The target was an alpha/beta hydrolase family protein from Eubacteriales, or possibly one domain of it: MLFQTYGDRRNPAVLFFHAMGVTGASSEPIARYLQDRYFCILPTSTVYCEGQKYVSKADEVRQVEEYLKSQGVERLELVAASSIGADLAMAFLTGTKLPFIRK

The starting design was an 82-residue minibinder: FSDIEAFIFISYSEELAYLVAEFNRDYLRNNGVRHFLVTVERRIEDGEPVWVVEVFWDDEKMGRRERETAEILIIIDPRKRN

Backbone model:
């Protein structure tokens, strides 16, 4: 899985799940809008990563969680998804042990 | 009533929710989308307020000319054209 980031890692983190048929780069406009105040994280599903194979939604969620841990992210201030491509976002929200918000 | 495409942003920060809402209004406007709706709604989840931003647009009103800008809209709701 590939991760693009914008903003200072010390800022509150926000996570953007991309829609079907695009990559994490599709969220760059909003990430650049928020980057002065937020650490924006834009994963690209393995389905769209050259040289990678999709295994399962659970595996995709695990890769996102491992990345968040590697960056010292313990909380998310916002999660975004499209209504059609929300499967990964929903699997993440139900399967993660990370607080969805700073509480 | 069957709506079409939506982007959903969920945050426990009211300020962030409104920043995202304003960004999406400006972004859609600047990309030639003439008919859209951005709503911010406070909901209670597990005893805490959350702010849900929903972004809706009508692909019939877009004219279909800006396919790259609106490709997701066209793919998700082809029935709006019928």
């Amino acid at each position: 899985m590939l991760f693009q980031t914008y903003g200072d890692r010390r800022n509150p983190a926000v996570l953007f799940f991309h829609a079907m048929g695009v990559t994490g780069a599709s969220s760059e406009p909003i990430a650049r809008y928020l980057q002065d105040r937020y650490f924006c994280i834009l994963p690209t599903s393995t389905v769209y990563c050259e040289g990678q194979k999709y295994v399962s939604k659970a595996d995709e969620v695990r890769q996102v969680e491992e990345y968040l841990k590697s960056q010292g992210v313990e909380r998310l201030e916002l999660v975004a998804a499209s209504s059609i491509g929300a499967d990964l976002a929903m699997a993440f929200l139900t399967g993660t042990k990370l607080p969805f918000i700073r509480k | 009533f069957s709506d079409i495409e939506a982007f959903i942003f969920i945050s426990y920060s009211e300020e962030l929710a409104y920043l995202v809402a304003e960004f999406n209004r400006d972004y859609l406007r600047n990309n030639g989308v003439r008919h859209f709706l951005v709503t911010v709604e406070r909901r209670i989840e597990d005893g805490e307020p959350v702010w849900v931003v929903e972004v809706f647009w009508d692909d019939e009103k877009m004219g279909r000319r800006e396919r790259e800008t609106a490709e997701i809209l066209i793919i998700i709701d082809p029935r709006k054209r019928n």

The site combined an exposed target strand with a neighbouring helix. The binder's first strand ran alongside that strand, with A6, I8 and I10 forming backbone hydrogen bonds to target S83, A81 and V79. The binder's first helix laid L16, V20, F23 and Y27 across a mostly hydrophobic surface that included target P29, I30, Y33, L34 and L78, while binder E15 formed a salt bridge with target R37. All structures and outcomes here were computed, and none was measured.

Each variant carried one edit to the template, meaning the best binder design up to that point.

Given L16W, in the binder's first helix, the model expected greatly diminished binding. The leucine had nestled among target L34, Y38, E77 and L78, whereas the tryptophan variant could not be placed reliably on the target. The indole ring was probably too bulky for that space, and leucine stayed.

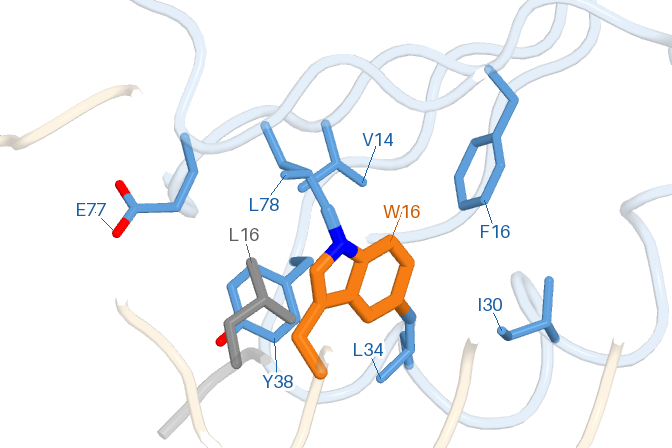
L16W, with the old side chain in gray, the new one in orange and target residues, including L34, Y38, E77 and L78, in blue. The close-ups each come from a single predicted structure, whose polar contacts are dashed; the description keeps to bonds found in a majority of the models.

In silico, the I10F variant's affinity was about on par with the template's. This strand position kept its backbone bond to target V79, and the new ring reached target L93. The binder shifted, bringing its Y12 against target R102 but parting its F9 from target F16. Gains and losses may have cancelled, and the edit was set aside.

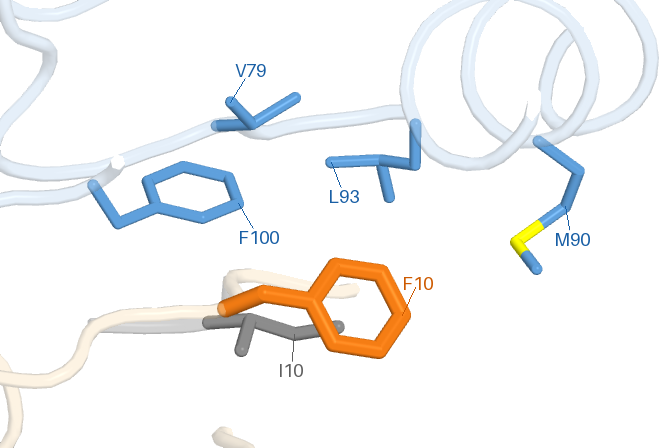
I10F beside target V79, M90, L93 and F100.

According to the prediction, the N24K variant bound worse than the template. The asparagine, in the first helix, had only grazed target I30, and with lysine the binder's placement became uncertain. A long, charged side chain may sit poorly near that hydrophobic residue, though so faint a contact explains little. The template was unchanged.

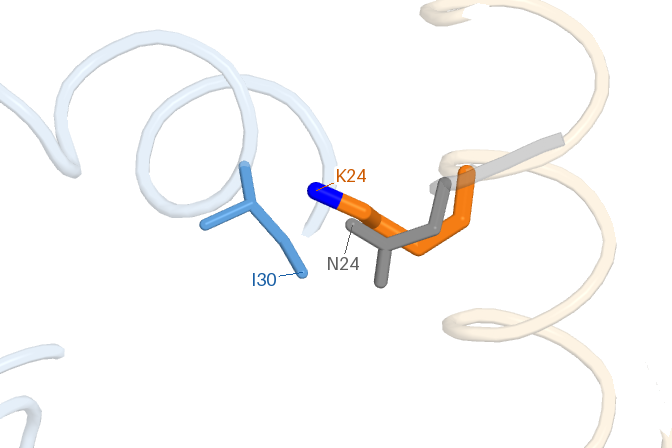
N24K near target I30.

I10Y amounted to an upgrade in predicted binding. Tyrosine preserved the backbone bond to target V79 and added packing against target L93. As the binder shifted, its Y12 formed a backbone hydrogen bond with target E77, replacing the bond from binder S11. Phenylalanine had also reached L93 without benefit, so the hydroxyl or the extended strand pairing may have made the difference. This variant became the template.

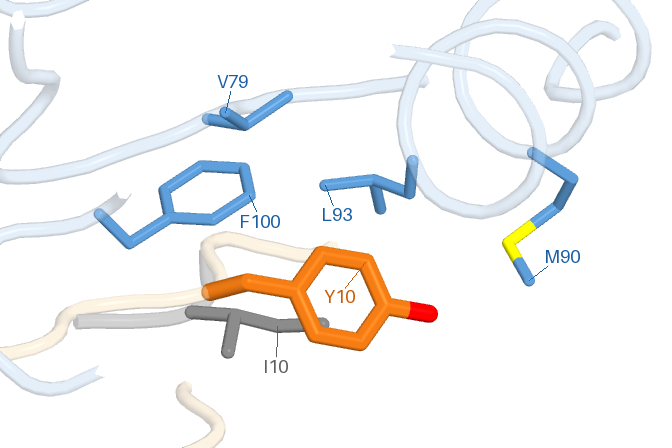
I10Y with target V79, M90, L93 and F100.

With Y12W, in the loop after the first strand, binding rose, per the model. Tyrosine had rested on target E77 and F100 and made a hydrogen bond to R102. Tryptophan kept the backbone bond to E77 and lay against target E77, L78, V79 and I101, while the binder moved and its F9 left target F16. The broader ring plausibly covered this largely nonpolar patch better, and it was carried forward.

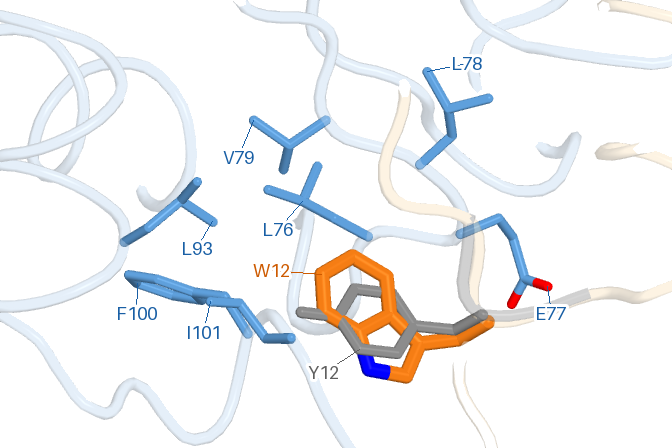
Y12W among target E77, L78, V79, F100 and I101.

F9A, in the first strand, appeared in the model to make the binder more potent. Alanine gave up the ring's contact with target I30 but still met L78 and A80. Binder F7 and Y10 gained target A80 and M90, respectively, while some contacts with target S83, S82 and V79 lapsed. A small side chain may have let the paired strands settle more comfortably. The edit joined the template.

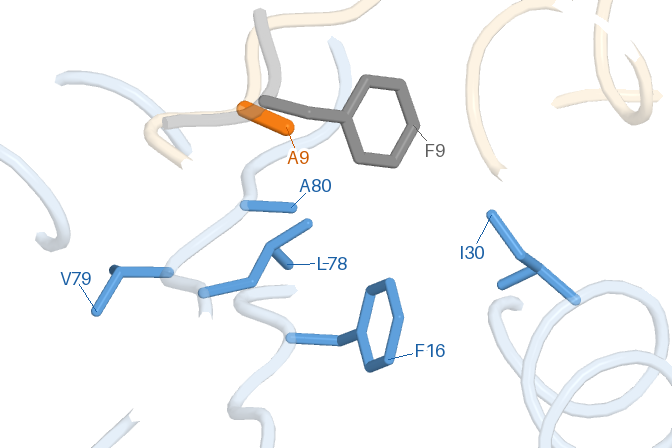
F9A with target F16, I30, L78 and A80.

Given L16Y, the expected binding was sharply diminished. Leucine's packing against target L34, Y38, E77 and L78 gave way to a complex with no dependable arrangement. As with tryptophan, a rigid aromatic ring seemed a poor fit where a compact, branched side chain had sat, and the edit was dropped.

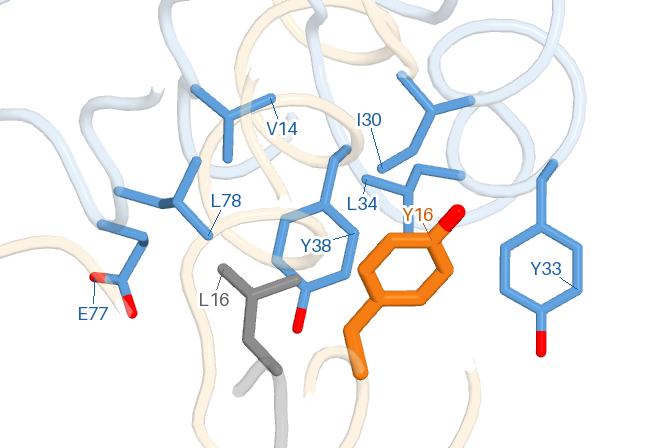
L16Y laid onto the earlier design's pose, near target L34, Y38, E77 and L78.

The S11F variant's computed affinity declined steeply relative to the template's. Serine, at the end of the first strand, had tucked against target L78, and with phenylalanine the model could not settle on a binding position. There was probably too little room for a ring so close to the paired backbones. Serine was retained.

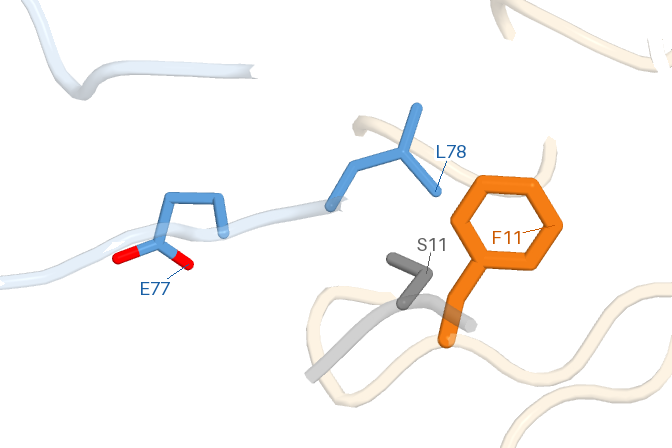
S11F next to target E77 and L78.

According to the prediction, the P78Q variant bound much as the template did. The proline, in a loop near the binder's C terminus, had no consistent target contact, and glutamine only brushed target V22. Elsewhere, binder D46 lost its contact with target K103. Neither difference seemed to matter much, and proline stayed.

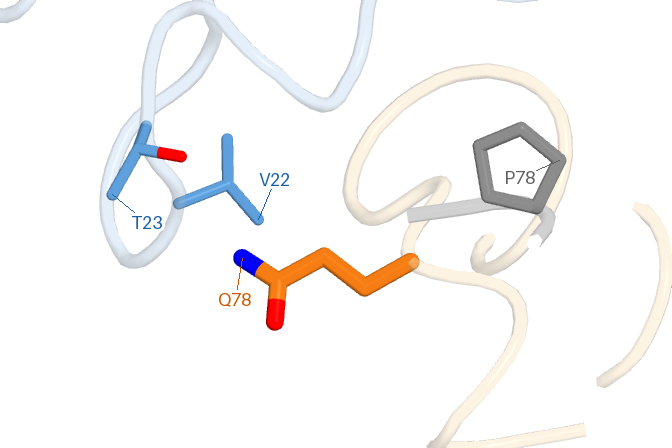
P78Q near target V22 and T23, with the old binder laid onto the new pose.

E5P counted as an upgrade to modelled binding. Both glutamate and proline only skimmed target S83, so the contacts did not explain the gain. Proline restricts the backbone and might have steadied the loop leading into the binder's first strand. The edit was carried forward.

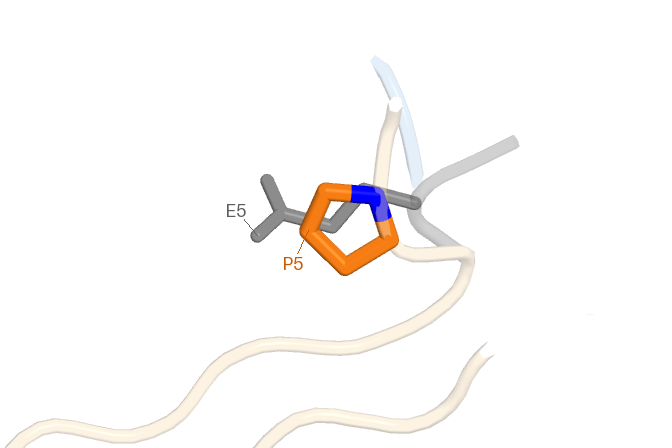
E5P, with no target residue close enough to be drawn.

When E22D was tried, binding held roughly steady, per the model. Glutamate in the first helix had made no lasting contact with the target, and the shorter aspartate made only a glancing one with target Y33. Keeping the charge at a peripheral position probably changed little, and the template kept glutamate.

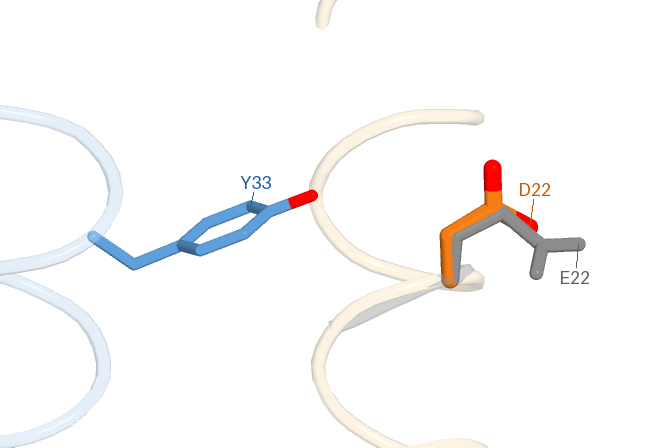
E22D near target Y33.

L16W, retried on the current template, rendered the binder far less potent in the prediction. Leucine had still been seated among target L34, Y38, E77 and L78, and tryptophan again left the binding arrangement unresolved. The intervening edits had apparently opened no extra room, so leucine remained.

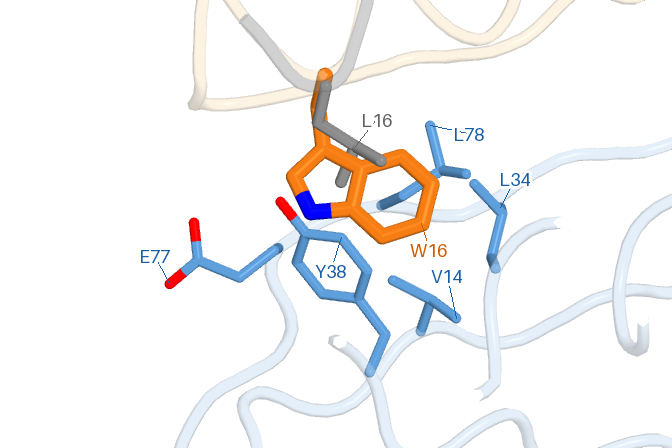
L16W with target V14, L34, Y38, E77 and L78.

Given Y10A, the model expected much weaker binding. Alanine kept the backbone bond to target V79 and touched F100, but lost the tyrosine's packing against target M90 and L93. Binder W12 also left target L78, although binder S11 regained its bond to target E77. Backbone pairing seemed unable to make up for the missing ring, and tyrosine was kept.

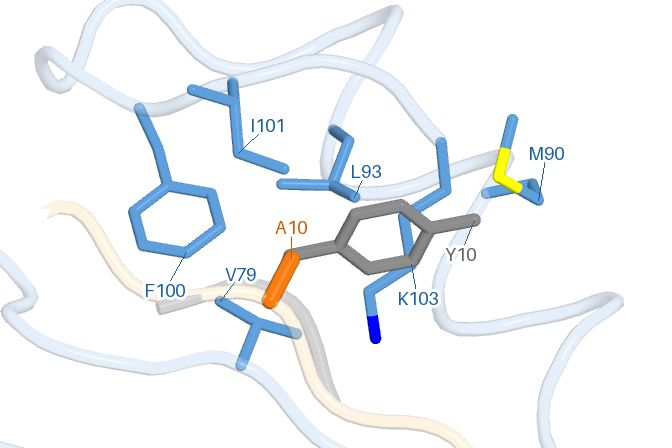
Y10A with target V79, M90, L93 and F100.

In silico, the A9M variant's affinity fell below the template's. Methionine met the same target residues as alanine, L78 and A80. Binder F7 and V20 gained packing, but binder Y10, I74 and I75 lost their links to target M90, S82 and S83, respectively. Together with the earlier phenylalanine, this suggested that bulk here disturbed the fit elsewhere. Alanine stayed.

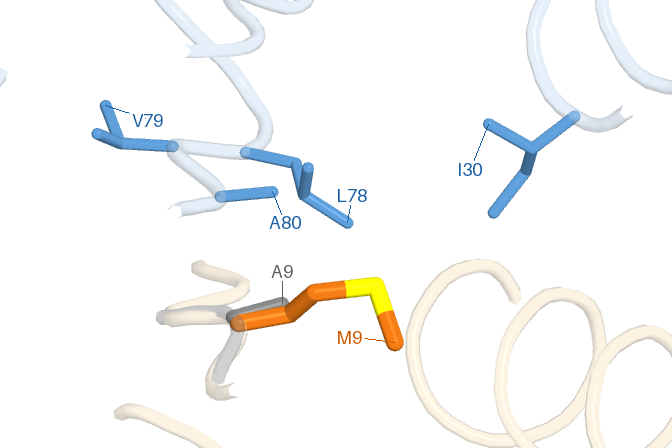
A9M beside target I30, L78, V79 and A80.

The I76G variant was predicted to bind better than the template. Isoleucine, in the loop after the second helix, had leaned on target V22, whereas glycine only grazed V22 and S26. Binder D77 also lost contact with target S26, and binder R79 lost its salt bridge to target E28. These losses did not account for the gain, though glycine's flexibility might have relieved strain in the loop. This variant became the template.

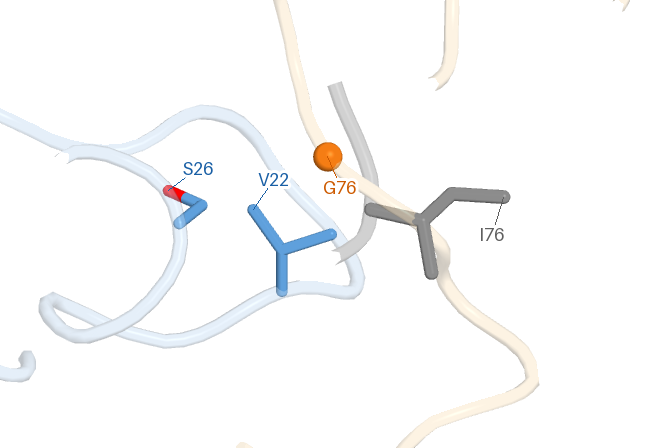
I76G near target V22 and S26.

I74V was an essentially neutral edit for predicted binding. Both residues, in the binder's second helix, hydrogen-bonded to target S82 through their backbone. Such a bond need not depend on side-chain length, which probably explains why trimming one carbon mattered so little. The edit was not adopted.

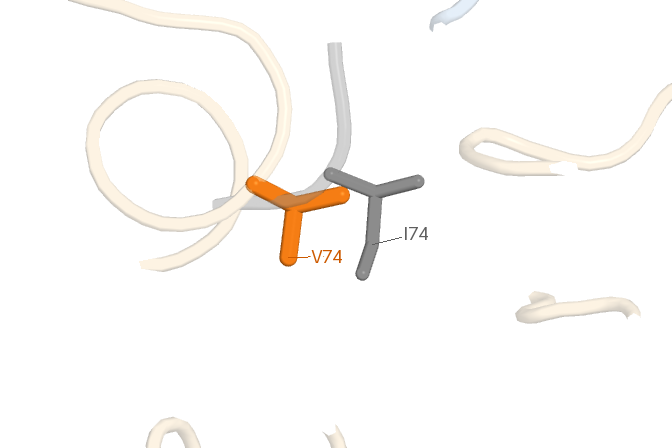
I74V, with no target residue near enough to be shown.

With I4E, modelled binding stayed about level. Neither residue in this N-terminal loop held a consistent contact with the target, so even a swap from hydrophobic to charged presumably had little to act on. The template kept isoleucine.

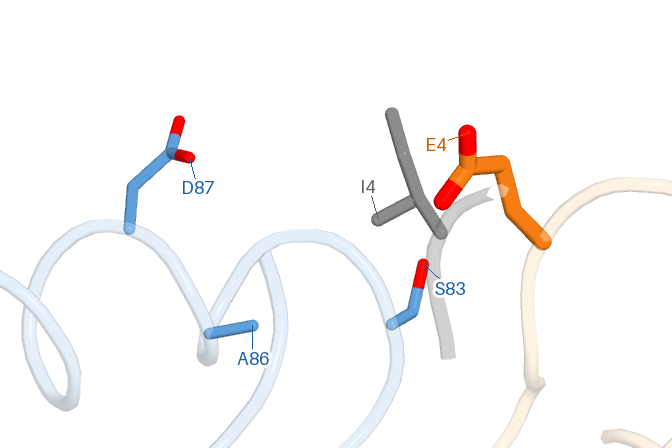
I4E with target S83, A86 and D87.

D46E left the binder about equally potent, as far as the model could tell. The loop aspartate had formed a salt bridge with target R102, while the longer glutamate found no stable partner, and binder W12 came to rest against R102 instead. Either that packing compensated or the bridge had contributed little. Aspartate was retained.

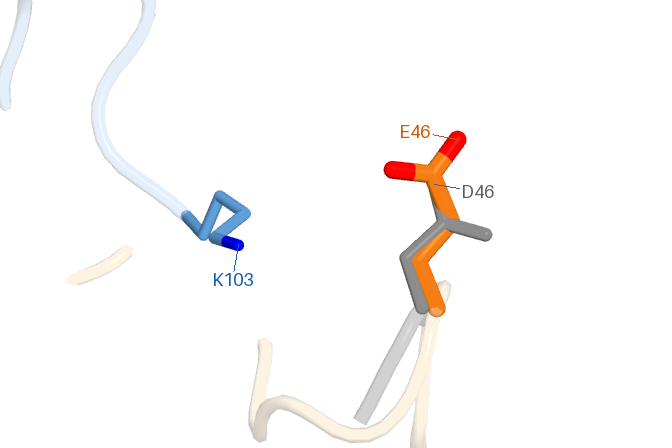
D46E near target K103, with the old binder laid onto the new pose.

Given L16Y on this later template, the model again expected greatly diminished binding. Tyrosine kept leucine's contacts with target Y38 and E77 and reached target P12, but lost target L34 and L78. Binder L19 also came against target Y38. The ring seemed unable to occupy leucine's hydrophobic seat, which would fit the other aromatic edits here, and the template stood.

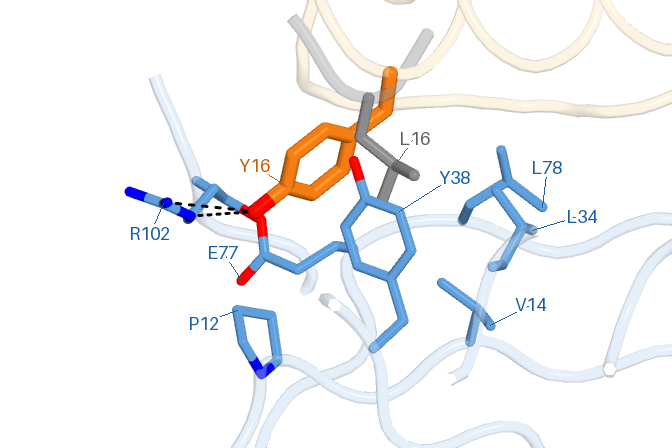
L16Y among target P12, L34, Y38, E77 and L78.

The best design overall carried E5P, F9A, I10Y, Y12W and I76G. It ranked far above the start in predicted binding, and its interface was modelled with confidence. Its sequence was: FSDIPAFIAYSWSEELAYLVAEFNRDYLRNNGVRHFLVTVERRIEDGEPVWVVEVFWDDEKMGRRERETAEILIIGDPRKRN

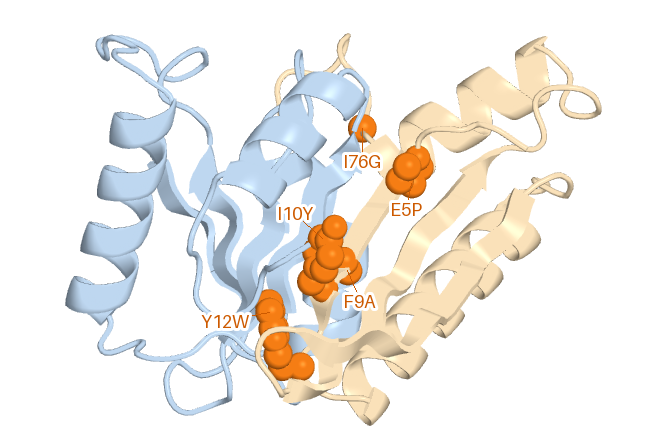
The whole final complex, with the target in pale blue, the binder in pale orange and the side chains that differ from the start as orange spheres.

Against this target, the predictions favored a binder strand and adjoining loop whose positions 6, 8, 10 and 12 paired with the backbone of target S83, A81, V79 and E77. Along that stretch, the preferred side chains alternated between small and large. Alanine did better than phenylalanine or methionine at binder position 9, and serine far better than phenylalanine at 11, both against target L78. Position 10 favored tyrosine, reaching target L93, with phenylalanine no better than isoleucine and alanine far worse than tyrosine. Position 12 favored tryptophan, spread over target E77, L78, F100 and I101.

On the binder's first helix, the predictions favored keeping L16 against target L34 and L78, and avoiding aromatic rings there and lysine at position 24. Binder V20, F23 and Y27 covered the target helix and binder E15 paired with target R37, though no edit tested them. At the margins, proline at binder position 5 and glycine at 76 were favored, perhaps for their effects on the backbone, while the edits at 4, 22, 46, 74 and 78 made little predicted difference.